Interviewer: How does a small protein grip a surface of strands and loops where exposed aromatic rings and prolines lie among charges of both signs? That is the problem posed by this site on an XVIPCD domain-containing protein from Xanthomonas campestris pv. translucens.

The target sequence, possibly a single domain, is: MHQQCVAGTQALDRQLGRSPDAASACMAASLTDLAARSGLERVDRVLLSEGGRNAQAGERVFVVQGDPKDPDHRWAQMPTDEAVHTPVAQSFERLAEFDQQQALAQTQQAAMQQEVQQQAQRQGAV

The starting minibinder, of 79 residues, is: MNFDKEFQKLGRQAKRAKSLKEAKRLLKELDKVNTEYLNAVEEAKKYGKEALDAVRTNDKRPYLVRRDYLVKLIKRLSQ

The predicted pose of the binder on its target:
């Protein structure tokens, strides 16, 4: 996940004519946390918002799974200003907290599924 | 409301839709969700930038991509 966000951020920097800097590192870390919290399995592209009625172009940054032209694509977004100003360490701390929460939830679900399967094996179903 | 999740859900449903009735229902629902989004944005403007940022989408592309797909799907299923 993080290497994909780094690659996507580097591609974005090239499109904007920027050299990678501390803001780029902050963005890549922030987007890794965002993508994980949003349930993405991979990050294929990093894009800036095009803007619209309620926002200026570039105000938000997107992480995208899949082809942006495919209606099945997934994405998550956050303010660009937040992404470039959140310290790298803070982003990874939040990600570690999220991963711990997910591991606990999966342990609880696995325990429930194991109990159901053991009952089915012993009693022949239900 | 998380409008990004609603648009993503409708996109998944659109890819799975196989009937004209379902495609038309999804288009109506997509347009309804977009109207709700636009109304939420207008309401949030009254309370400042922090409220506006909480609405969570500022890009029309997710709506337009899904709408174009459904319009084309409806045309195919109507033949």

Designer: All the structures and binding outcomes here are computed, not measured. Each round makes its swaps in the parent sequence, meaning the best binder design so far.

Interviewer: Round 1 makes p.Phe7Leu, p.Leu38Gln and p.Thr57Ala. What happens?

Designer: Phe7 grazes target Trp75, Thr57 grazes target Asn54 and Gln77, and Leu38 has no lasting contact. Computed binding goes up, and this becomes the parent sequence. Leu7, in helix 1, now rests on target Trp75, Ala57 brushes target Ala55 and Arg60, and Gln38 stays free. Leucine may fit the ring better, though no swap is isolated.

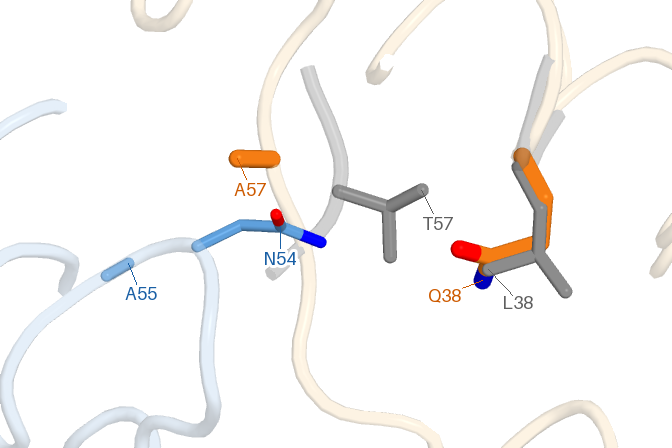
Binder swaps p.Thr57Ala and p.Leu38Gln near target Asn54 and Ala55, with the old binder overlaid on the new pose, old side chains gray, new ones orange and target residues blue. Dashes in these pictures mark polar contacts in a single prediction; the discussion ignores those that don't recur across predictions.

Interviewer: What about p.Asp4Asn, p.Lys49Tyr and p.Asn58Leu in round 2?

Designer: Asp4, in helix 1, hydrogen-bonds to target Trp75 and Gln77. Loop residue Asn58 bonds to the same glutamine, while Lys49 has no steady partner. The variant is a poorer predicted binder, and its placement is uncertain. Changing both partners of target Gln77 may disrupt a polar network.

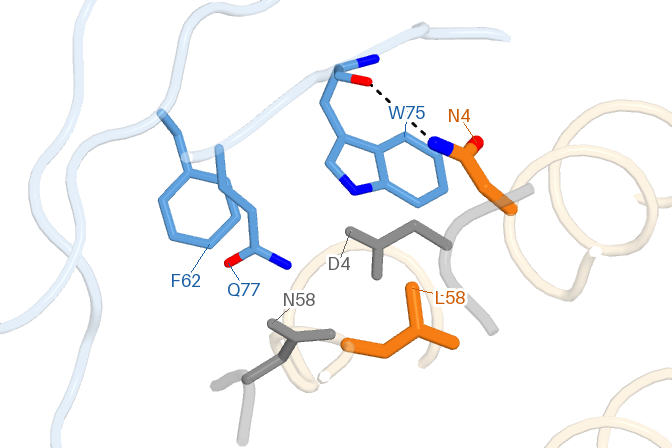
Swaps p.Asp4Asn and p.Asn58Leu with target Phe62, Trp75 and Gln77.

Interviewer: Round 3 alters helix 4 with p.Arg61Ile, p.Arg66His and p.Tyr69Phe.

Designer: Arg61 forms a salt bridge with target Glu50. Arg66 bonds to the target backbone at Pro71 and His73 and lies against target Trp75, while Tyr69 rests on that proline. Computed binding drops sharply. No reliable pose emerges, so the lost charge pair is only one possible cause.

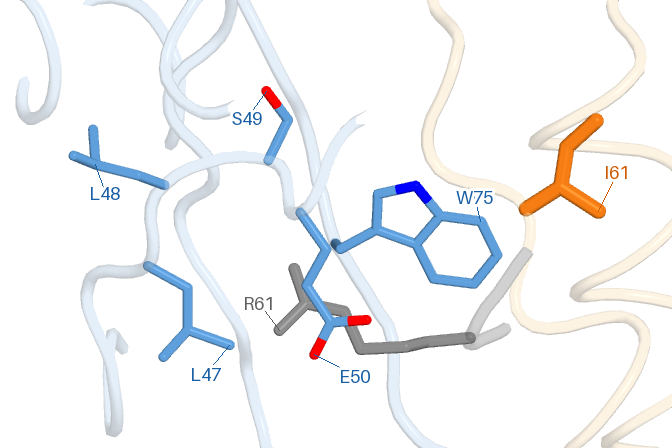
Swap p.Arg61Ile, overlaid on the parent's pose, near target Leu47, Glu50 and Trp75.

Interviewer: How does round 4 fare, with p.Lys45Gln, p.Asn58Asp and p.Pro62Asp?

Designer: Lys45 has no regular partner in this parent, Asn58 bonds to target Gln77, and Pro62 sits against target Trp75. The variant underperforms badly in silico and cannot be placed with confidence. Plausibly, a carboxylate is a poor substitute for proline against an aromatic ring.

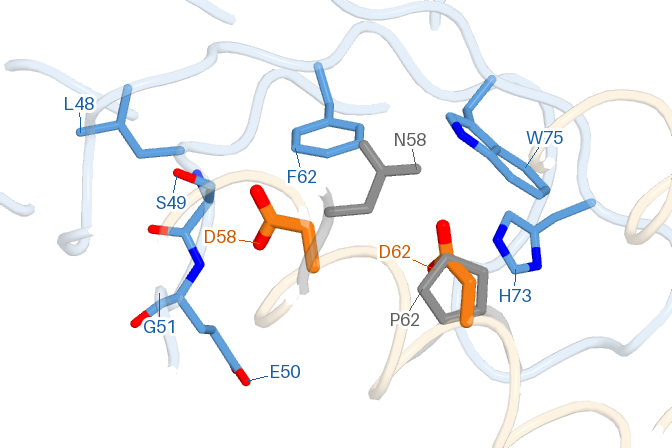
Swaps p.Asn58Asp and p.Pro62Asp, overlaid on the parent's pose, near target Glu50, Phe62 and Trp75.

Interviewer: Round 5 brings p.Asp4Glu, p.Ala57Arg and p.Arg66Met.

Designer: Asp4 bonds to target Trp75 and Gln77, Ala57 skims target Ala55 and Arg60, and Arg66 holds the backbone of the target's Pro71 loop. The result is far inferior by the score, with no dependable pose. Glutamate may be too long for the aspartate's bonds, or Arg57 may repel target Arg60.

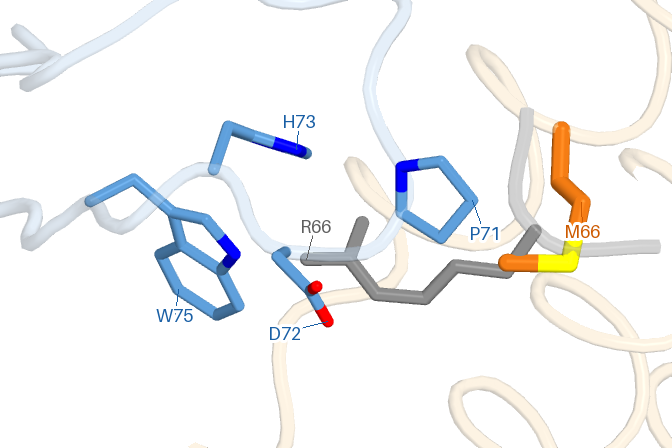
Swap p.Arg66Met beside target Pro71, Asp72, His73 and Trp75.

Interviewer: And p.Gln8Val, p.Gly11Leu and p.Arg61Lys in round 6?

Designer: Gln8 lies against target Arg74 and Trp75, bonding to the latter's backbone. Gly11 just reaches target Pro71 and Asp72, and Arg61 pairs with target Glu50. This is a much poorer predicted binder, and its position is unresolved. Valine cannot make glutamine's side-chain bond, and leucine may crowd the target loop.

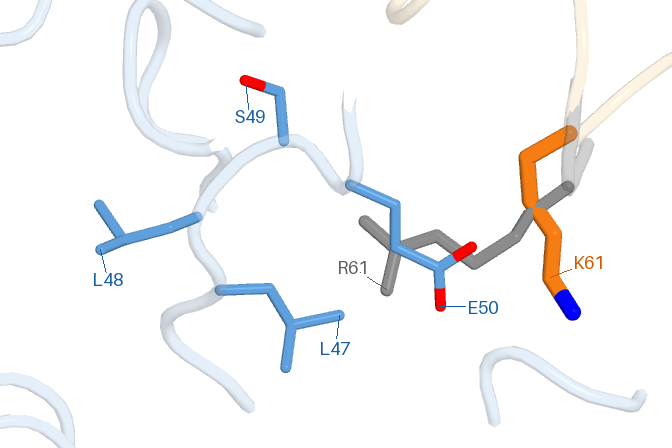
Swap p.Arg61Lys, overlaid on the parent's pose, near target Leu47, Ser49 and Glu50.

Interviewer: Round 7 has p.Lys45Leu, p.Lys49Glu and p.Ala57Val.

Designer: Neither lysine has a steady contact, and Ala57 only brushes target Ala55 and Arg60. Computed binding is essentially unchanged, so the parent sequence stays. Leu45 meets target Asn54 and binder Glu42 pairs with target Arg53, while Glu49 and Val57 stay free. Extra contacts do not necessarily bring a gain.

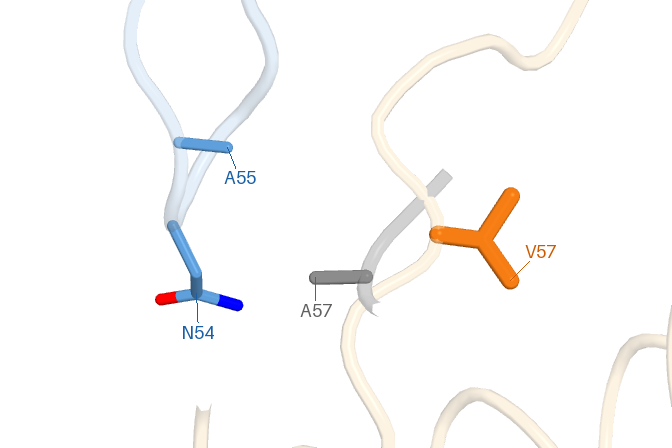
Swap p.Ala57Val near target Asn54 and Ala55.

Interviewer: What comes of p.Gln8Leu, p.Lys49Met and p.Asn58Phe in round 8?

Designer: Gln8 bonds to the backbone of target Trp75, Asn58 bonds to target Gln77, and Lys49 is free. The variant underperforms in silico. Leu8 lies on target Asp72 and Arg74, Phe58 hardly reaches target Gln77, and Met49 finds no partner. Binder Asp4 also loses target Gln77, and binder Leu7 leaves target Trp75. The hydrophobic replacements seem to loosen this whole patch.

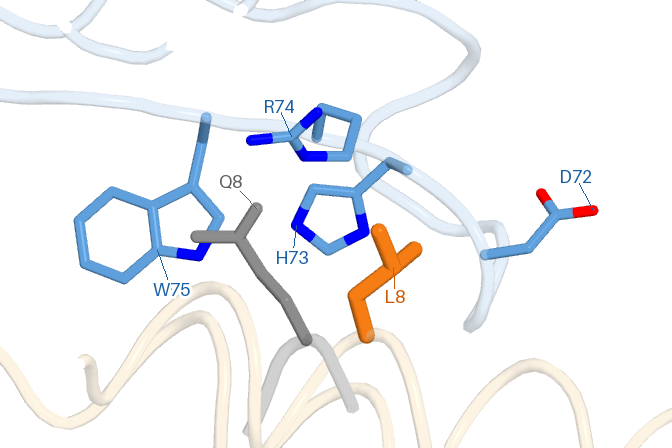
Swap p.Gln8Leu with target Asp72, Arg74 and Trp75.

Interviewer: Round 9 combines p.Gln8Glu, p.Arg61Tyr and p.Val65Tyr.

Designer: Gln8 contacts target Arg74 and Trp75, Arg61 pairs with target Glu50, and Val65 leans on target Lys69. Computed binding goes down. Tyr61 covers target Leu47, Glu50 and Phe62 and bonds to the target backbone at Leu48, while Tyr65 reaches target Pro68 and His73. Glu8 still touches target Trp75 but lacks the backbone bond, and binder Asp4 loses its hydrogen bonds. Those losses may outweigh the added packing.

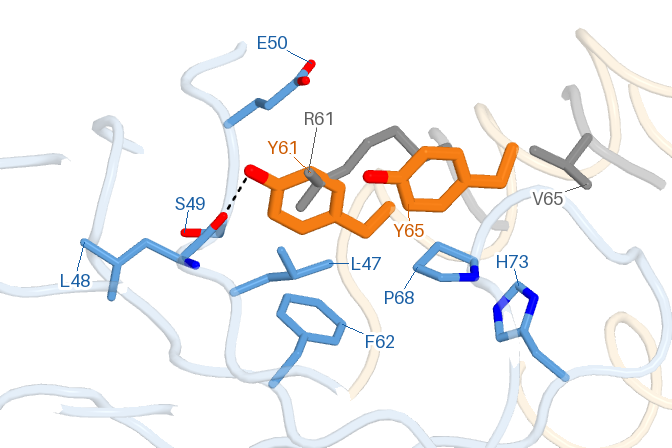
Swaps p.Arg61Tyr and p.Val65Tyr among target Leu47, Glu50, Phe62, Pro68 and His73.

Interviewer: What of round 10, with p.Asp4Tyr, p.Lys15Gly and p.Arg66Phe?

Designer: Asp4 bonds to target Trp75 and Gln77, Lys15 forms a salt bridge with target Asp70, and Arg66 bonds to the nearby target backbone. Computed binding falls steeply, leaving no trustworthy pose. Polar contacts are probably lost, and glycine may also destabilize helix 1.

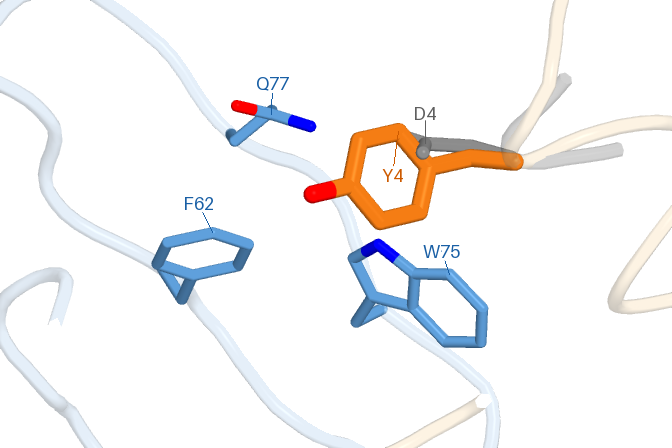
Swap p.Asp4Tyr, overlaid on the parent's pose, near target Phe62, Trp75 and Gln77.

Interviewer: Round 11 makes p.Arg56Gly, p.Lys60Ser and p.Val65Ile.

Designer: Loop residues Arg56 and Lys60 have no lasting contacts, and Val65 rests on target Lys69. The variant outperforms its parent in silico and replaces it. The Gly56 backbone bonds to target Gln77, Ser60 grazes target Asn54, and Ile65 keeps the valine's contact. Binder Gln38 now bonds to target Asn54, and binder Asp53 pairs with target Arg60 and touches target Pro79, although binder Gln8 loses its backbone bond. Glycine's flexibility may let the loop settle closer, but the swaps cannot be credited separately.

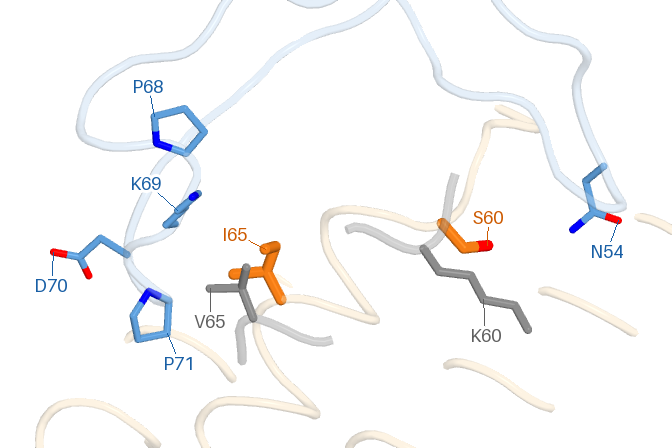
Swaps p.Val65Ile and p.Lys60Ser with target Asn54, Lys69 and Pro71.

Interviewer: How do p.Val55Ile, p.Asn58Pro and p.Arg66Ile do in round 12?

Designer: Val55, in helix 3, has no steady contact. Asn58 lies on target Phe62 and bonds to target Gln77, and Arg66 contacts target Pro71, His73 and Trp75. The design is inferior by the score. Ile55 stays free, Pro58 moves onto target Ala55 and Arg60, and Ile66 retains only target Pro71. Binder Gly56 loses its bond to target Gln77, suggesting that proline reshapes the loop.

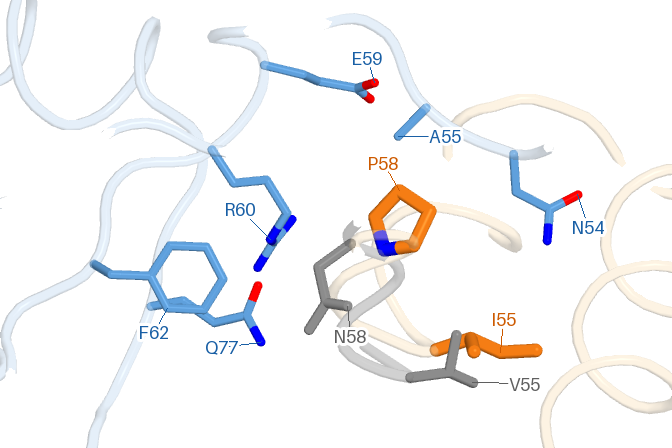
Swaps p.Asn58Pro and p.Val55Ile near target Ala55, Arg60, Phe62 and Gln77.

Interviewer: Round 13 brings p.Asp4His, p.Glu42Ala and p.Asp59Tyr.

Designer: Asp4 bonds to target Trp75 and Gln77, and Glu42 skims target Arg53. Asp59 sits against target Ser49 and Glu50, bonding to the latter's backbone. The outcome is a far poorer predicted binder with no convincing placement. Rings may not fit where the short aspartates make their bonds.

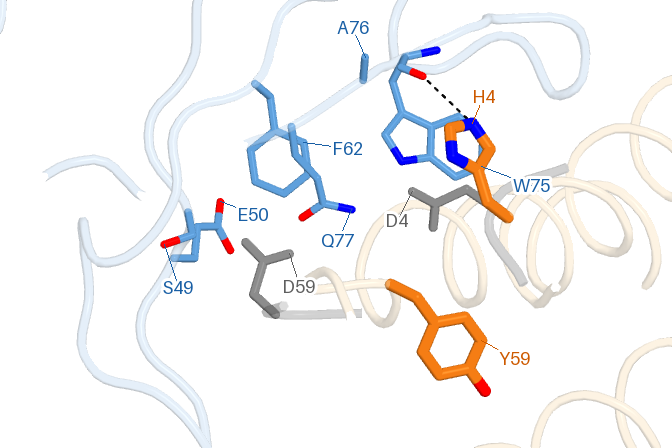
Swaps p.Asp4His and p.Asp59Tyr with target Ser49, Glu50, Trp75 and Gln77.

Interviewer: And round 14, with p.Arg16Lys, p.Val55Ile and p.Arg66Ile?

Designer: Arg16 and Val55 have no regular partners, while Arg66 bonds to the target backbone at Pro71 and His73. This variant is superior by the score and becomes the parent sequence. Lys16 and Ile55 stay free, and Ile66 rests on target Pro71. Binder Arg61 gains bonds to target His73 and the backbone of target Pro68, and binder Gln8 regains its bond to target Trp75, perhaps compensating for the arginine's lost bonds. Round 12 shares both isoleucines, so Pro58 is the likely liability there, though Lys16 also differs.

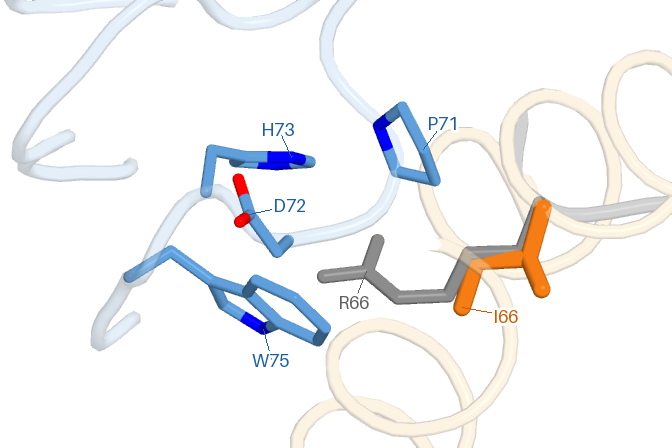
Swap p.Arg66Ile beside target Pro71, His73 and Trp75.

Interviewer: Round 15 has p.Lys15Glu, p.Gly56Trp and p.Ala57Ser.

Designer: Lys15 pairs with target Asp70 and Asp72, the Gly56 backbone bonds to target Gln77, and Ala57 lightly touches that glutamine and its surroundings. The variant underperforms heavily in silico, and its pose is uncertain. Glutamate probably repels the aspartates, and tryptophan may distort the binder loop.

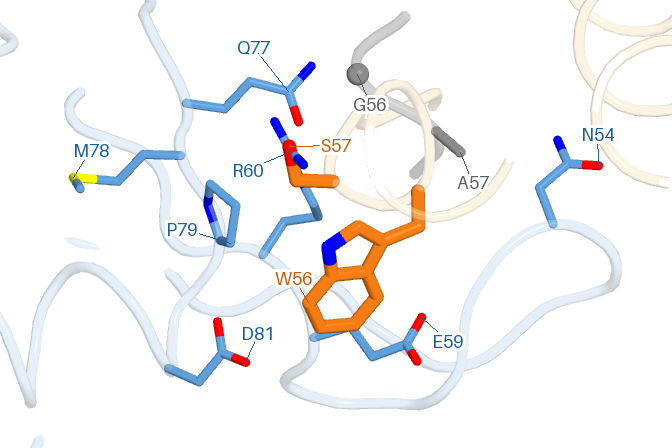
Swaps p.Gly56Trp and p.Ala57Ser, overlaid on the parent's pose, near target Asn54, Arg60, Gln77 and Pro79.

Interviewer: What follows from p.Lys15Arg, p.Lys45Met and p.Arg61Ile in round 16?

Designer: Lys15 pairs with those same aspartates, Lys45 brushes target Arg53, and Arg61 contacts target Leu47, Pro68 and His73. Computed binding goes down a long way. Arg15 keeps the salt bridge only with target Asp70, Met45 meets target Asn54, and Ile61 lies on target Glu50. Binder Lys49 also loses a salt bridge to target Asp81. Removing Arg61's hydrogen bonds is a plausible cause, but is not tested alone.

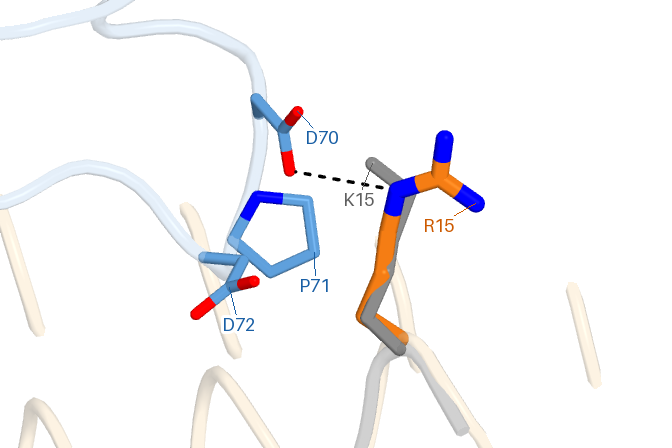
Swap p.Lys15Arg with target Asp70, Pro71 and Asp72.

Interviewer: Round 17 combines p.Asp59Glu, p.Pro62Ala and p.Ile66Phe.

Designer: Asp59 bonds to the backbone of target Glu50, Pro62 rests on target Trp75, and Ile66 on target Pro71. This is a poorer predicted binder. Glu59 shifts to the target backbone from Arg53 to Ala55, Ala62 keeps the tryptophan contact, and Phe66 spreads over target Pro71, His73 and Trp75. Binder Lys15 loses its salt bridge to target Asp72, and binder Arg61 its bond to target Pro68. The new contacts may displace more useful ones.

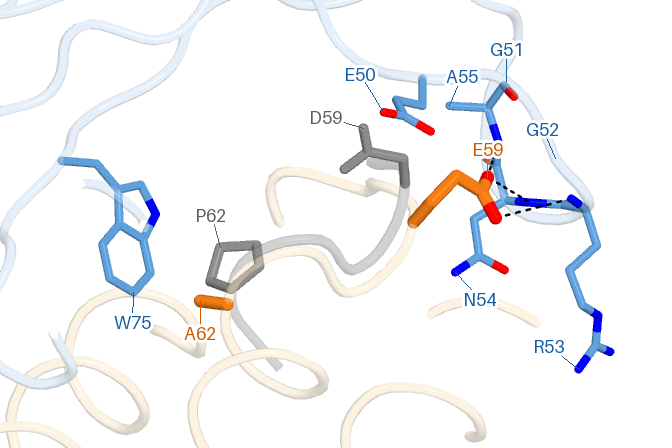
Swaps p.Asp59Glu and p.Pro62Ala near target Glu50, Arg53, Asn54 and Trp75.

Interviewer: Which design is best overall?

Designer: The one from round 14, a far better predicted binder than the start, with a confidently modelled interface. It carries p.Phe7Leu, p.Arg16Lys, p.Leu38Gln, p.Val55Ile, p.Arg56Gly, p.Thr57Ala, p.Lys60Ser, p.Val65Ile and p.Arg66Ile.

Its sequence is: MNFDKELQKLGRQAKKAKSLKEAKRLLKELDKVNTEYQNAVEEAKKYGKEALDAIGANDSRPYLIIRDYLVKLIKRLSQ

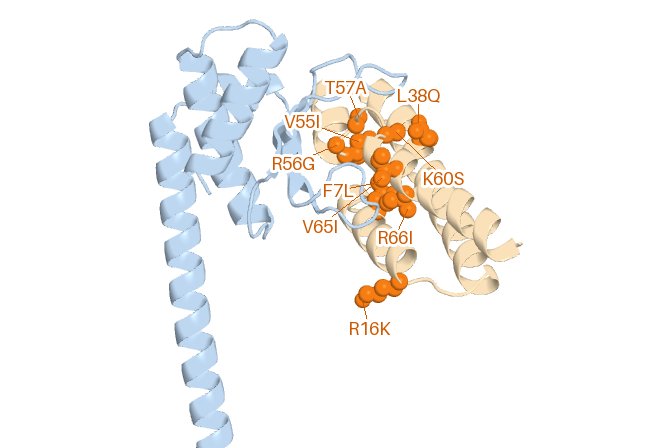
The final complex, with the target pale blue, the binder pale orange and side chains that differ from the start as orange spheres.

Interviewer: So what does this target want from a binder?

Designer: The predictions favor modest hydrophobic side chains surrounded by well-placed polar ones. Target Trp75 takes binder Leu7 and Pro62 for packing, and binder Asp4 and Gln8 for hydrogen bonds. The target loop from Pro68 to His73 takes binder Ile65, Ile66 and Tyr69 for packing, binder Lys15 against its acids, and binder Arg61 as a long hydrogen-bond donor. In the binder's own loop, the predictions favor Gly56 and the short, polar Asn58 and Asp59. Nearby, binder Asp53 and Lys49 complement target Arg60 and Asp81.

They disfavor every tested variant that replaces binder Asp4, Gln8, Lys15, Asn58, Asp59, Arg61 or Pro62, although grouped swaps leave each residue's importance an inference. On that evidence, avoid an acid facing the target's aspartates, a proline at binder position 58, and added bulk that costs the hydrogen bonds to target Trp75 and Gln77.